# Reading a minibinder interface on an EVE domain protein

The target was an EVE domain-containing protein from Lactobacillales, and the binder was a helical miniprotein of 63 residues.

Target: MNYWIIPSNPKFYNTKDAFKDLKVVQWQQGRTKSIEIGDIIFIYEGGENQSIIIKSEVIDKDIERHFIDDEPYYVGQQTFNAPWMTLLLIKKYPDNLITFDSLKAVGVKGNIQSPRRIDQKIITQLNL

Starting design: MTEEEIRRWVDIARRLRVNRSEVRIILVLLERALEDPEQREFYLEAAERQLRAFFRRVRERNQ

Folding the sequences together gives this model.
């Protein structure tokens, strides 16, 4: 089991409301091939918020078809590319609690602009 | 939905041997509802939503 941080851009998708309402969302895998079923995904909201908003579990992956009815949560135009993974909500975090600055203080380096594996020690230090 | 009814739906999903990811999600959610009584309603609400959406899609394809 691995832990990941994945950025979300609120200009394209209303991630908070999608997880709150649906409990289960489909997320584009992109080029990230090493994410596996059972892995934990922390979703980081960029832009003004710059904090982790969602803890989720990967319950399915390598899905060709987008079938979860989440069109109400789209904000802007975005390319819709397979494959998909399915994320199950574990926990929601308040804005400005698990911030970018707090991630840097415990050893996360660079900007969060793509999926990144994180060490379990970071999870423990931030009580994620 | 009662625990007995949830078990029946799990049994049905497993017997169908469906490789479709839509059914797999419903099965996972139902199994979590059996395993976690405190979050049971959370998982059942999610499972019911996915089940309704699944049958709606089936009807639309058959038209």
């Amino acid at each position: 089991m691995n832990y990941w941080i994945i950025p979300s851009n609120p200009k394209f998708y209303n991630t908070k409301d999608a997880f709150k309402d649906l409990k289960v969302v489909q997320w584009q895998q992109g080029r990230t091939k090493s994410i596996e079923i059972g892995d934990i995904i922390f979703i980081y909201e960029g832009g003004e918020n710059q904090s982790i908003i969602i803890k989720s579990e990967v319950i399915d992956k390598d899905i060709e078809r987008h079938f979860i009815d989440d069109e109400p949560y789209y904000v802007g135009q975005q390319t819709f590319n397979a494959p998909w993974m399915t994320l199950l909500l574990i926990k929601k975090y308040p804005d400005n609690l698990i911030t970018f600055d707090s991630l840097k203080a415990v050893g996360v380096k660079g900007n969060i602009q793509s999926p990144r594996r994180i060490d379990q020690k970071i999870i423990t230090q931030l009580n994620l | 939905m009662t625990e007995e009814e949830i078990r029946r739906w799990v049994d049905i999903a497993r017997r169908l041997r469906v490789n479709r990811s839509e059914v797999r999600i419903i099965l996972v959610l139902l199994e979590r509802a059996l395993e976690d009584p405190e979050q049971r309603e959370f998982y059942l609400e999610a499972a019911e939503r996915q089940l309704r959406a699944f049958f709606r899609r089936v009807r639309e394809r058959n038209q």

The binder lay against the target's strands and loops with its second and third helices. From helix 2, Ser21, Ile25, Val28 and Leu29 covered a nonpolar patch including the target's Val24, Ile59, Ile63 and Phe67. From helix 3, Phe42 and Tyr43 met the target's Lys23 and Leu88. Binder Glu22, Arg24, Arg32 and Arg56 formed salt bridges with the target's Arg65, Asp60, Glu57 and Asp69, respectively.

All structures and binding outcomes here were estimated by computation, and none was measured. Each mutant was built on, and compared with, the best design so far, called the working design. Mutations always refer to the binder.

## Leu29Phe and Arg56Lys

Phenylalanine in place of Leu29, with lysine in place of Arg56, appeared to impair modeled binding. The ring kept the contact with the target's Val24 and also reached its Lys23 and Leu88. Lys56, though still positive, lost the salt bridge to the target's Asp69, perhaps because lysine has less reach. The starting design stayed.

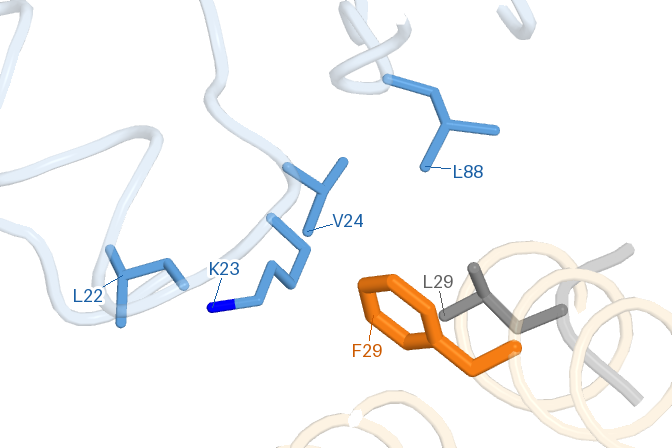
Leu29Phe beside target Lys23, Val24 and Leu88, with the old side chain gray, the new one orange and target residues blue. Here and below, any dashes link polar atoms that lie close in one sampled model; some don't hold up in repeat predictions, and the text doesn't count them.

## Arg24His, Ile25Leu and Tyr43Glu

The mutant with histidine in place of Arg24, leucine in place of Ile25 and glutamate in place of Tyr43 was a weaker predicted binder. His24 traded the salt bridge to the target's Asp60 for a backbone hydrogen bond at its Ile59. Leu25 lost the target's Thr86, and Glu43 left its Leu88, a poor partner for a charge.

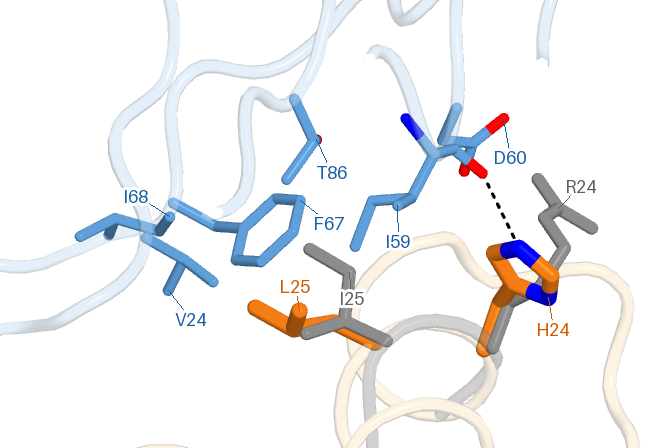
Ile25Leu and Arg24His near target Val24, Ile59, Asp60 and Phe67.

## Ser21Ala and Gln50Ile

The predicted effect of alanine in place of Ser21 and isoleucine in place of Gln50 was favorable. Ala21 still sat against the target's Ile63 and Phe67. Gln50 had only grazed the target's Ile68, whereas Ile50 settled against its Phe67, plausibly giving that ring a better nonpolar partner. This became the working design.

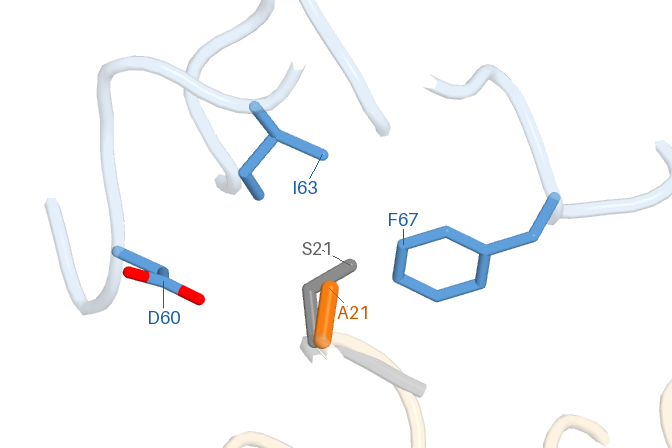
Ser21Ala near target Ile63 and Phe67.

## Arg24Asn and Ala53His

Asparagine in place of Arg24, with histidine in place of Ala53, weakened predicted binding. Short, neutral Asn24 could not keep the salt bridge to the target's Asp60. His53 gained a hydrogen bond to the target's Phe67 backbone, but binder Arg49 and Arg57 lost their bonds to the target backbone.

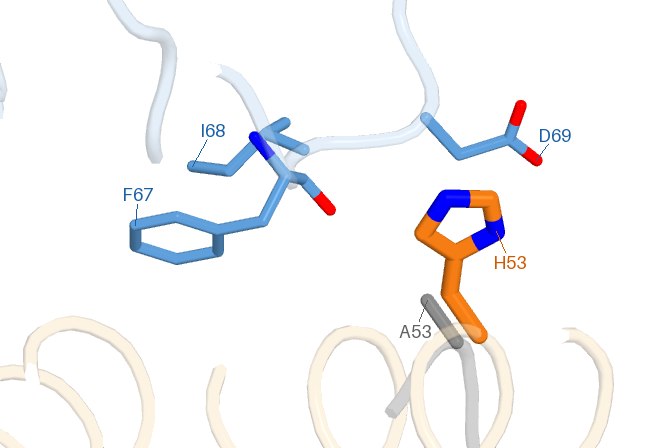
Ala53His near target Phe67, Ile68 and Asp69.

## Ala21Leu, Phe42Val and Ala53Arg

Leucine in place of Ala21, valine in place of Phe42 and arginine in place of Ala53 gave probably much looser binding in the model. Arg53 gained a salt bridge to the target's Asp69, but binder Arg57 lost its hold on the target's Phe67, and the smaller Val42 no longer reached its Leu89. Leu21 kept alanine's partners, though it may have crowded them.

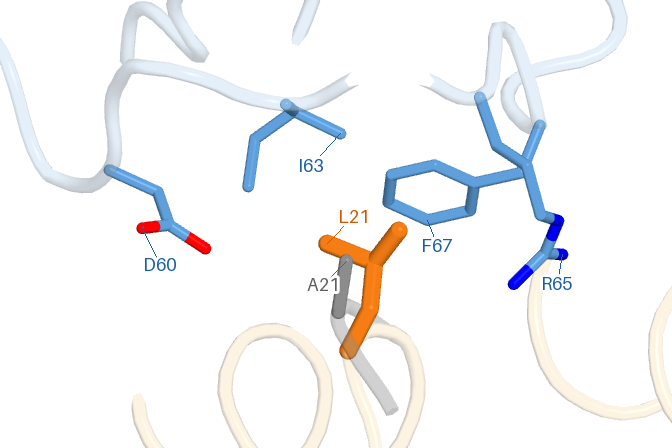
Ala21Leu near target Ile63, Arg65 and Phe67.

## Glu22Ser, Arg32Tyr and Arg56Met

Predicted binding deteriorated sharply with serine in place of Glu22, tyrosine in place of Arg32 and methionine in place of Arg56. The old side chains had formed salt bridges to the target's Arg65, Glu57 and Asp69, and every replacement was neutral. The mutant could not be placed reliably, so the individual costs were unknown.

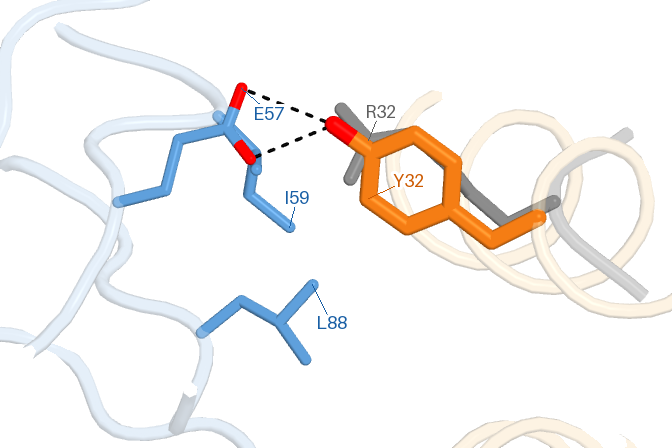
Arg32Tyr near target Glu57, Ile59 and Leu88.

## Arg32Thr, Glu45Thr and Arg56Lys

Threonine in place of both Arg32 and Glu45, with lysine in place of Arg56, appeared to impair modeled binding severely. The threonines removed the charges paired with the target's Glu57 and Lys23, and Lys56 had already failed to hold its Asp69. Lost charge pairing was a likely cause, although no dependable pose emerged.

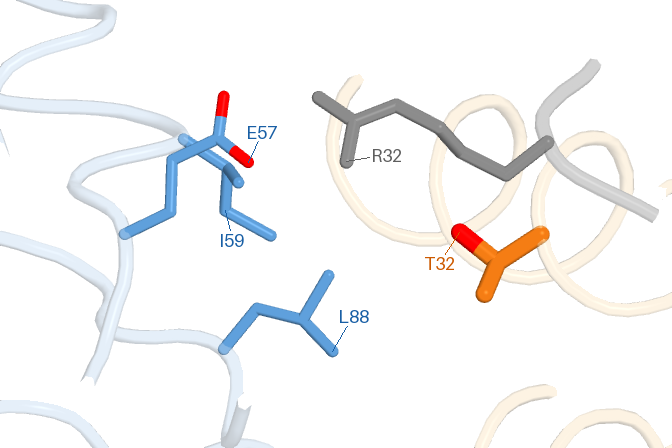
Arg32Thr near target Glu57, Ile59 and Leu88.

## Glu22Leu, Leu29Thr and Arg49Met

The mutant with leucine in place of Glu22, threonine in place of Leu29 and methionine in place of Arg49 was a far weaker predicted binder. Its position was uncertain. It lacked the acid facing the target's Arg65, the leucine covering its Val24 and the hydrogen bond donor for its Asp21 backbone.

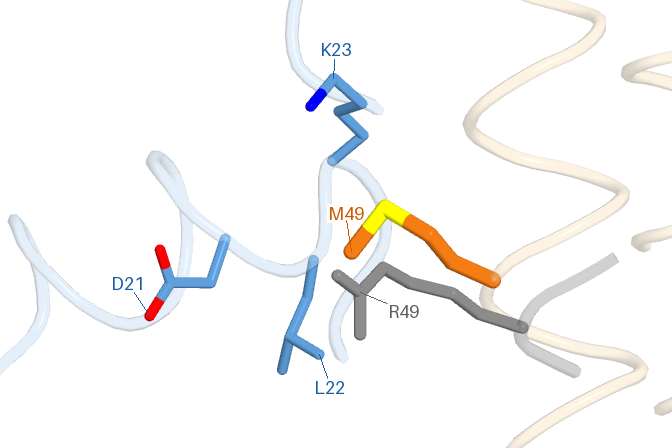
Arg49Met near target Asp21, Leu22 and Lys23.

## Ala21Ser, Tyr43Met and Arg49Leu

The predicted effect of serine in place of Ala21, methionine in place of Tyr43 and leucine in place of Arg49 was about neutral. Ser21 kept alanine's partners, while Met43 and Leu49 preserved packing on the target's Leu88 and Leu22. The hydrogen bond to the target's Asp21 backbone disappeared, suggesting it was dispensable. The working design stayed.

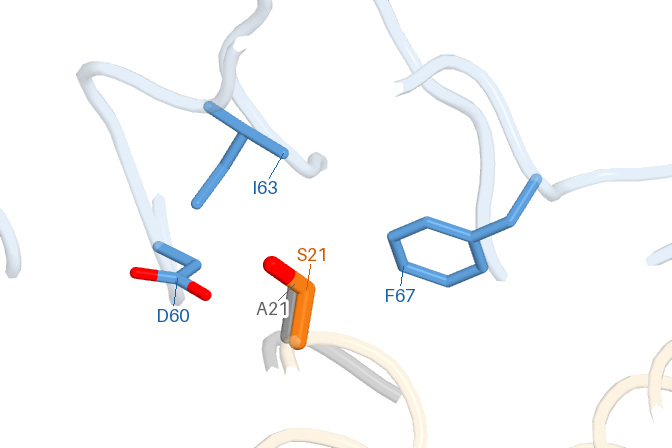
Ala21Ser near target Ile63 and Phe67.

## Arg24Leu, Phe42Ala and Ala53Gly

Leucine in place of Arg24, alanine in place of Phe42 and glycine in place of Ala53 weakened predicted binding. Leu24 touched the target's Asp60 but could not pair with its charge. Ala42 lost the target's Leu89 and only brushed its Lys23. Gly53 made no lasting contact and may have loosened helix 3.

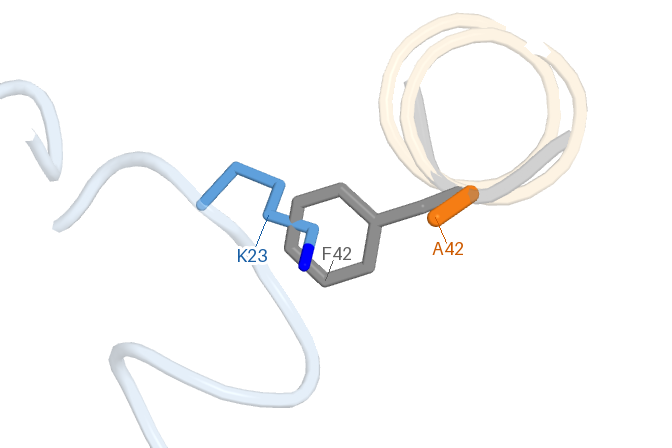
Phe42Ala near target Lys23, with the old binder laid onto the new pose.

## Glu3Leu, Val23Ala and Arg56Glu

Leucine in place of Glu3, alanine in place of Val23 and glutamate in place of Arg56 gave probably looser binding in the model. Binder positions 3 and 23 had no steady target contact before or after. Suspicion therefore fell on Glu56, which replaced the salt bridge partner of the target's Asp69 with a like charge.

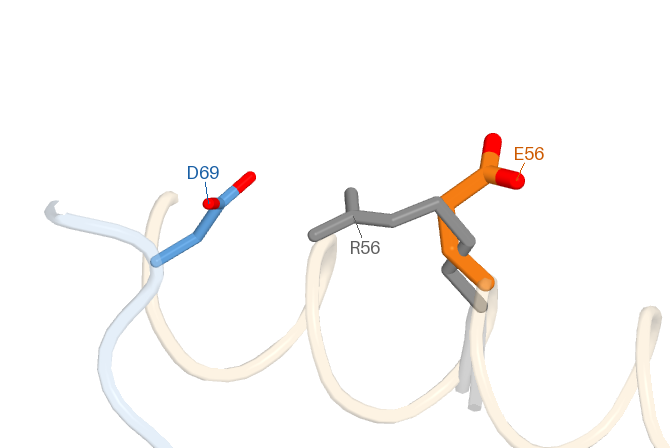
Arg56Glu near target Asp69.

## Arg20Gln, Ala21Leu and Leu29Ser

Predicted binding deteriorated greatly with glutamine in place of Arg20, leucine in place of Ala21 and serine in place of Leu29. No trustworthy pose was found. Removing the loop's positive charge near the target's Arg65 looked harmless, but Ser29 offered little to cover its Val24, and Leu21 may again have been too bulky.

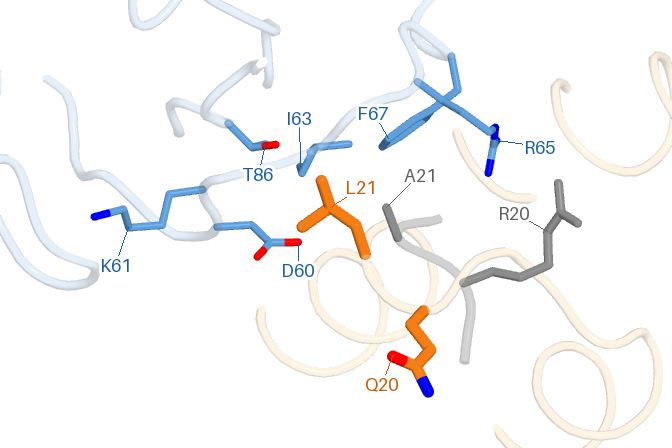
Ala21Leu and Arg20Gln near target Ile63, Arg65 and Phe67, with the mutant laid onto the working design's pose.

## Glu22Ala, Arg24Gln and Val28Ala

Alanine in place of both Glu22 and Val28, with glutamine in place of Arg24, appeared to impair modeled binding badly. Helix 2 lost the charges that had paired with the target's Arg65 and Asp60, along with bulk against its Ile59. This plausibly left too little to anchor the binder, whose placement became uncertain.

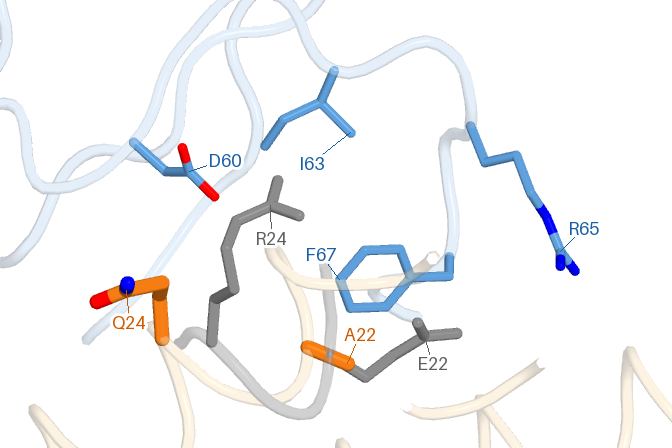
Glu22Ala and Arg24Gln near target Asp60, Arg65 and Phe67.

## Arg20Ala, Val28Thr and Arg56Glu

The mutant with alanine in place of Arg20, threonine in place of Val28 and glutamate in place of Arg56 was a much weaker predicted binder. None of the new side chains held a target contact. Packing on the target's Ile59 was gone, and the charge reversal opposite its Asp69 probably contributed.

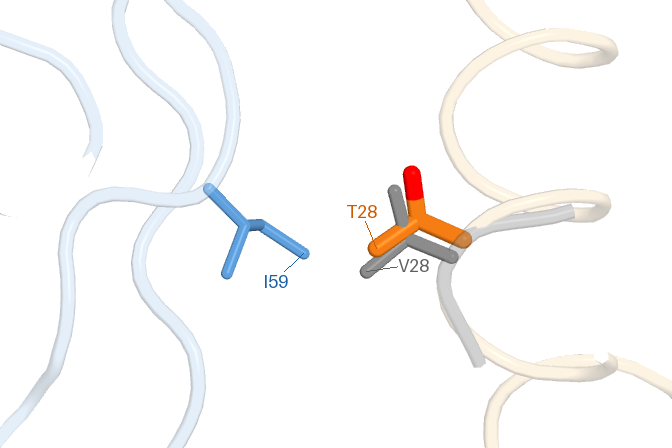
Val28Thr near target Ile59.

## Ile25Thr, Val28Thr and Arg57Tyr

The predicted effect of threonine in place of both Ile25 and Val28, with tyrosine in place of Arg57, was favorable. Thr25 kept the target's Phe67 but lost its Thr86. Thr28 now packed on the target's Ile59, so threonine could fit there. Tyr57 gave up arginine's contacts with the target's Phe67 and lay against its Arg65, possibly easing repulsion. This became the working design.

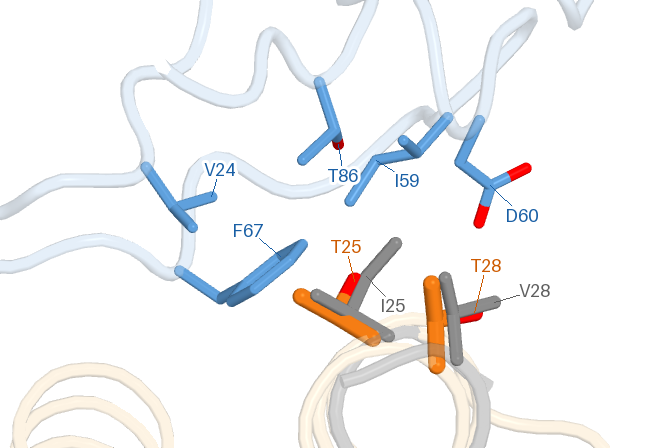
Ile25Thr and Val28Thr near target Ile59, Phe67 and Thr86.

## Glu35Ala, Tyr43Phe and Arg52Pro

Alanine in place of Glu35, phenylalanine in place of Tyr43 and proline in place of Arg52 improved predicted binding. Ala35 made no steady contact, Phe43 stayed on the target's Leu88, and Pro52 skimmed its Asp69. Binder Phe42 gained the target's Leu88 and Ala53 its Phe67, while Thr25, Thr28 and Tyr57 lost their packing. Proline usually disturbs a helix and may have reseated this one. All these mutations entered the working design.

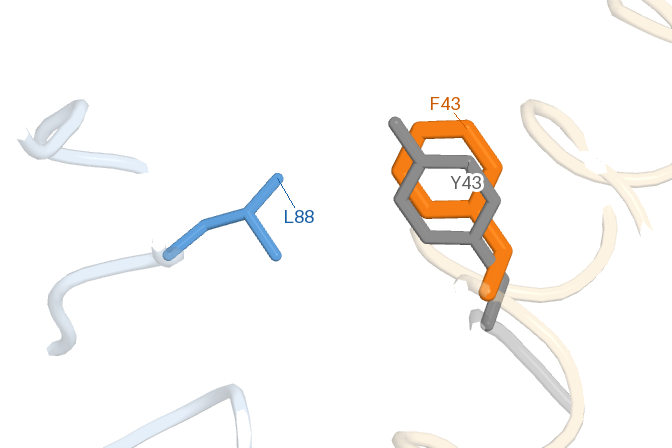
Tyr43Phe near target Leu88.

## Glu3Leu, Phe55Leu and Tyr57Arg

Leucine in place of both Glu3 and Phe55, with arginine in place of Tyr57, gave probably far looser binding in the model. Arg57 put a positive charge near the target's Arg65, and binder Arg56 lost its salt bridge to the target's Asp69. Neither leucine engaged the target, though Leu55 might have altered the binder's own packing.

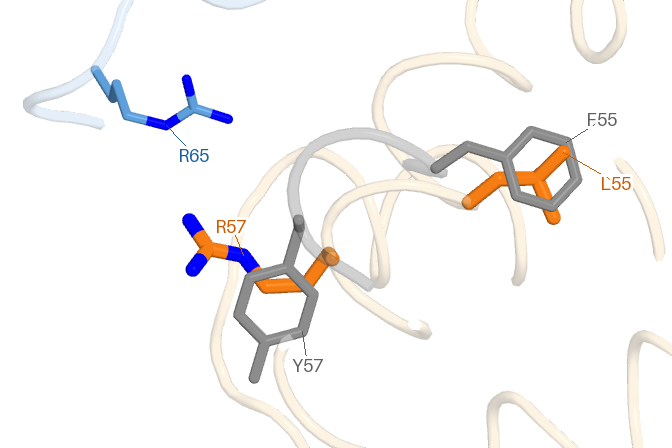
Tyr57Arg and Phe55Leu, with target Arg65.

## Thr25Val and Arg32Lys

Predicted binding deteriorated with valine in place of Thr25 and lysine in place of Arg32. Val25 packed on the target's Thr86, which threonine had only grazed, and Lys32 kept both its Glu57 and Leu88. Binder Arg49 slipped off the target's Leu22, but the contacts gave no clear explanation.

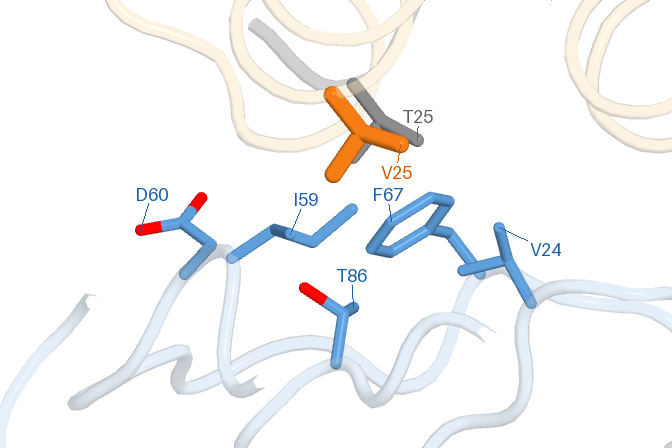
Thr25Val near target Val24, Phe67 and Thr86.

## Arg32Lys and Tyr57Arg

Lysine in place of Arg32, with arginine in place of Tyr57, appeared to impair modeled binding. Lys32 again paired with the target's Glu57, and Arg57 held no contact. Packing shifted, with binder Phe42 and Ile50 leaving the target's Leu88 and Ile68. Neither mutation could be singled out, and the working design stayed.

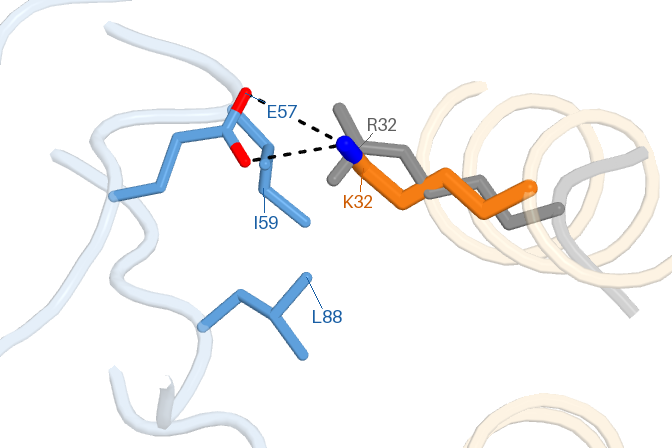
Arg32Lys near target Glu57, Ile59 and Leu88.

## The resulting design

The best design carried Ala21, Thr25, Thr28, Ala35, Phe43, Ile50, Pro52 and Tyr57. It was predicted to bind far better than the start, with a confidently modeled interface.

Final design: MTEEEIRRWVDIARRLRVNRAEVRTILTLLERALADPEQREFFLEAAERILPAFFRYVRERNQ

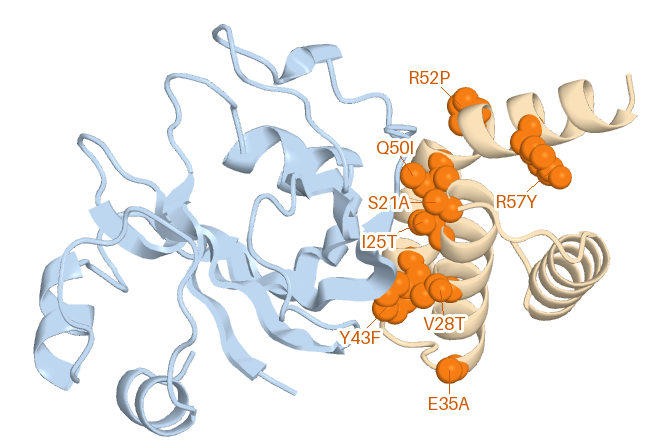
The final complex, with the target pale blue, the binder pale orange and side chains that differ from the start as orange spheres.

## What this target wants from a binder

The predictions favored nonpolar packing bordered by complementary charges, although mutations always came in groups, so individual roles remained inferences. The target's Phe67 was best served by a small residue at binder position 21, isoleucine at 50 and alanine at 53. Binder Leu29 covered the target's Val24, while Phe42 and a nonpolar or aromatic residue at 43 covered its Leu88 and Leu89 region.

Around this packing, the predictions favored keeping binder Glu22, Arg24, Arg32, Glu45 and Arg56 opposite the target's Arg65, Asp60, Glu57, Lys23 and Asp69, respectively. Every mutant that altered one of them fared worse, even with lysine replacing arginine. Binder positions 25 and 28 accepted threonine, and 49 accepted leucine.

The predictions argued against leucine at binder position 21, shrinking Phe42, putting small polar residues at 29, placing an acid at 43 or 56, and returning arginine to 57, near the target's Arg65.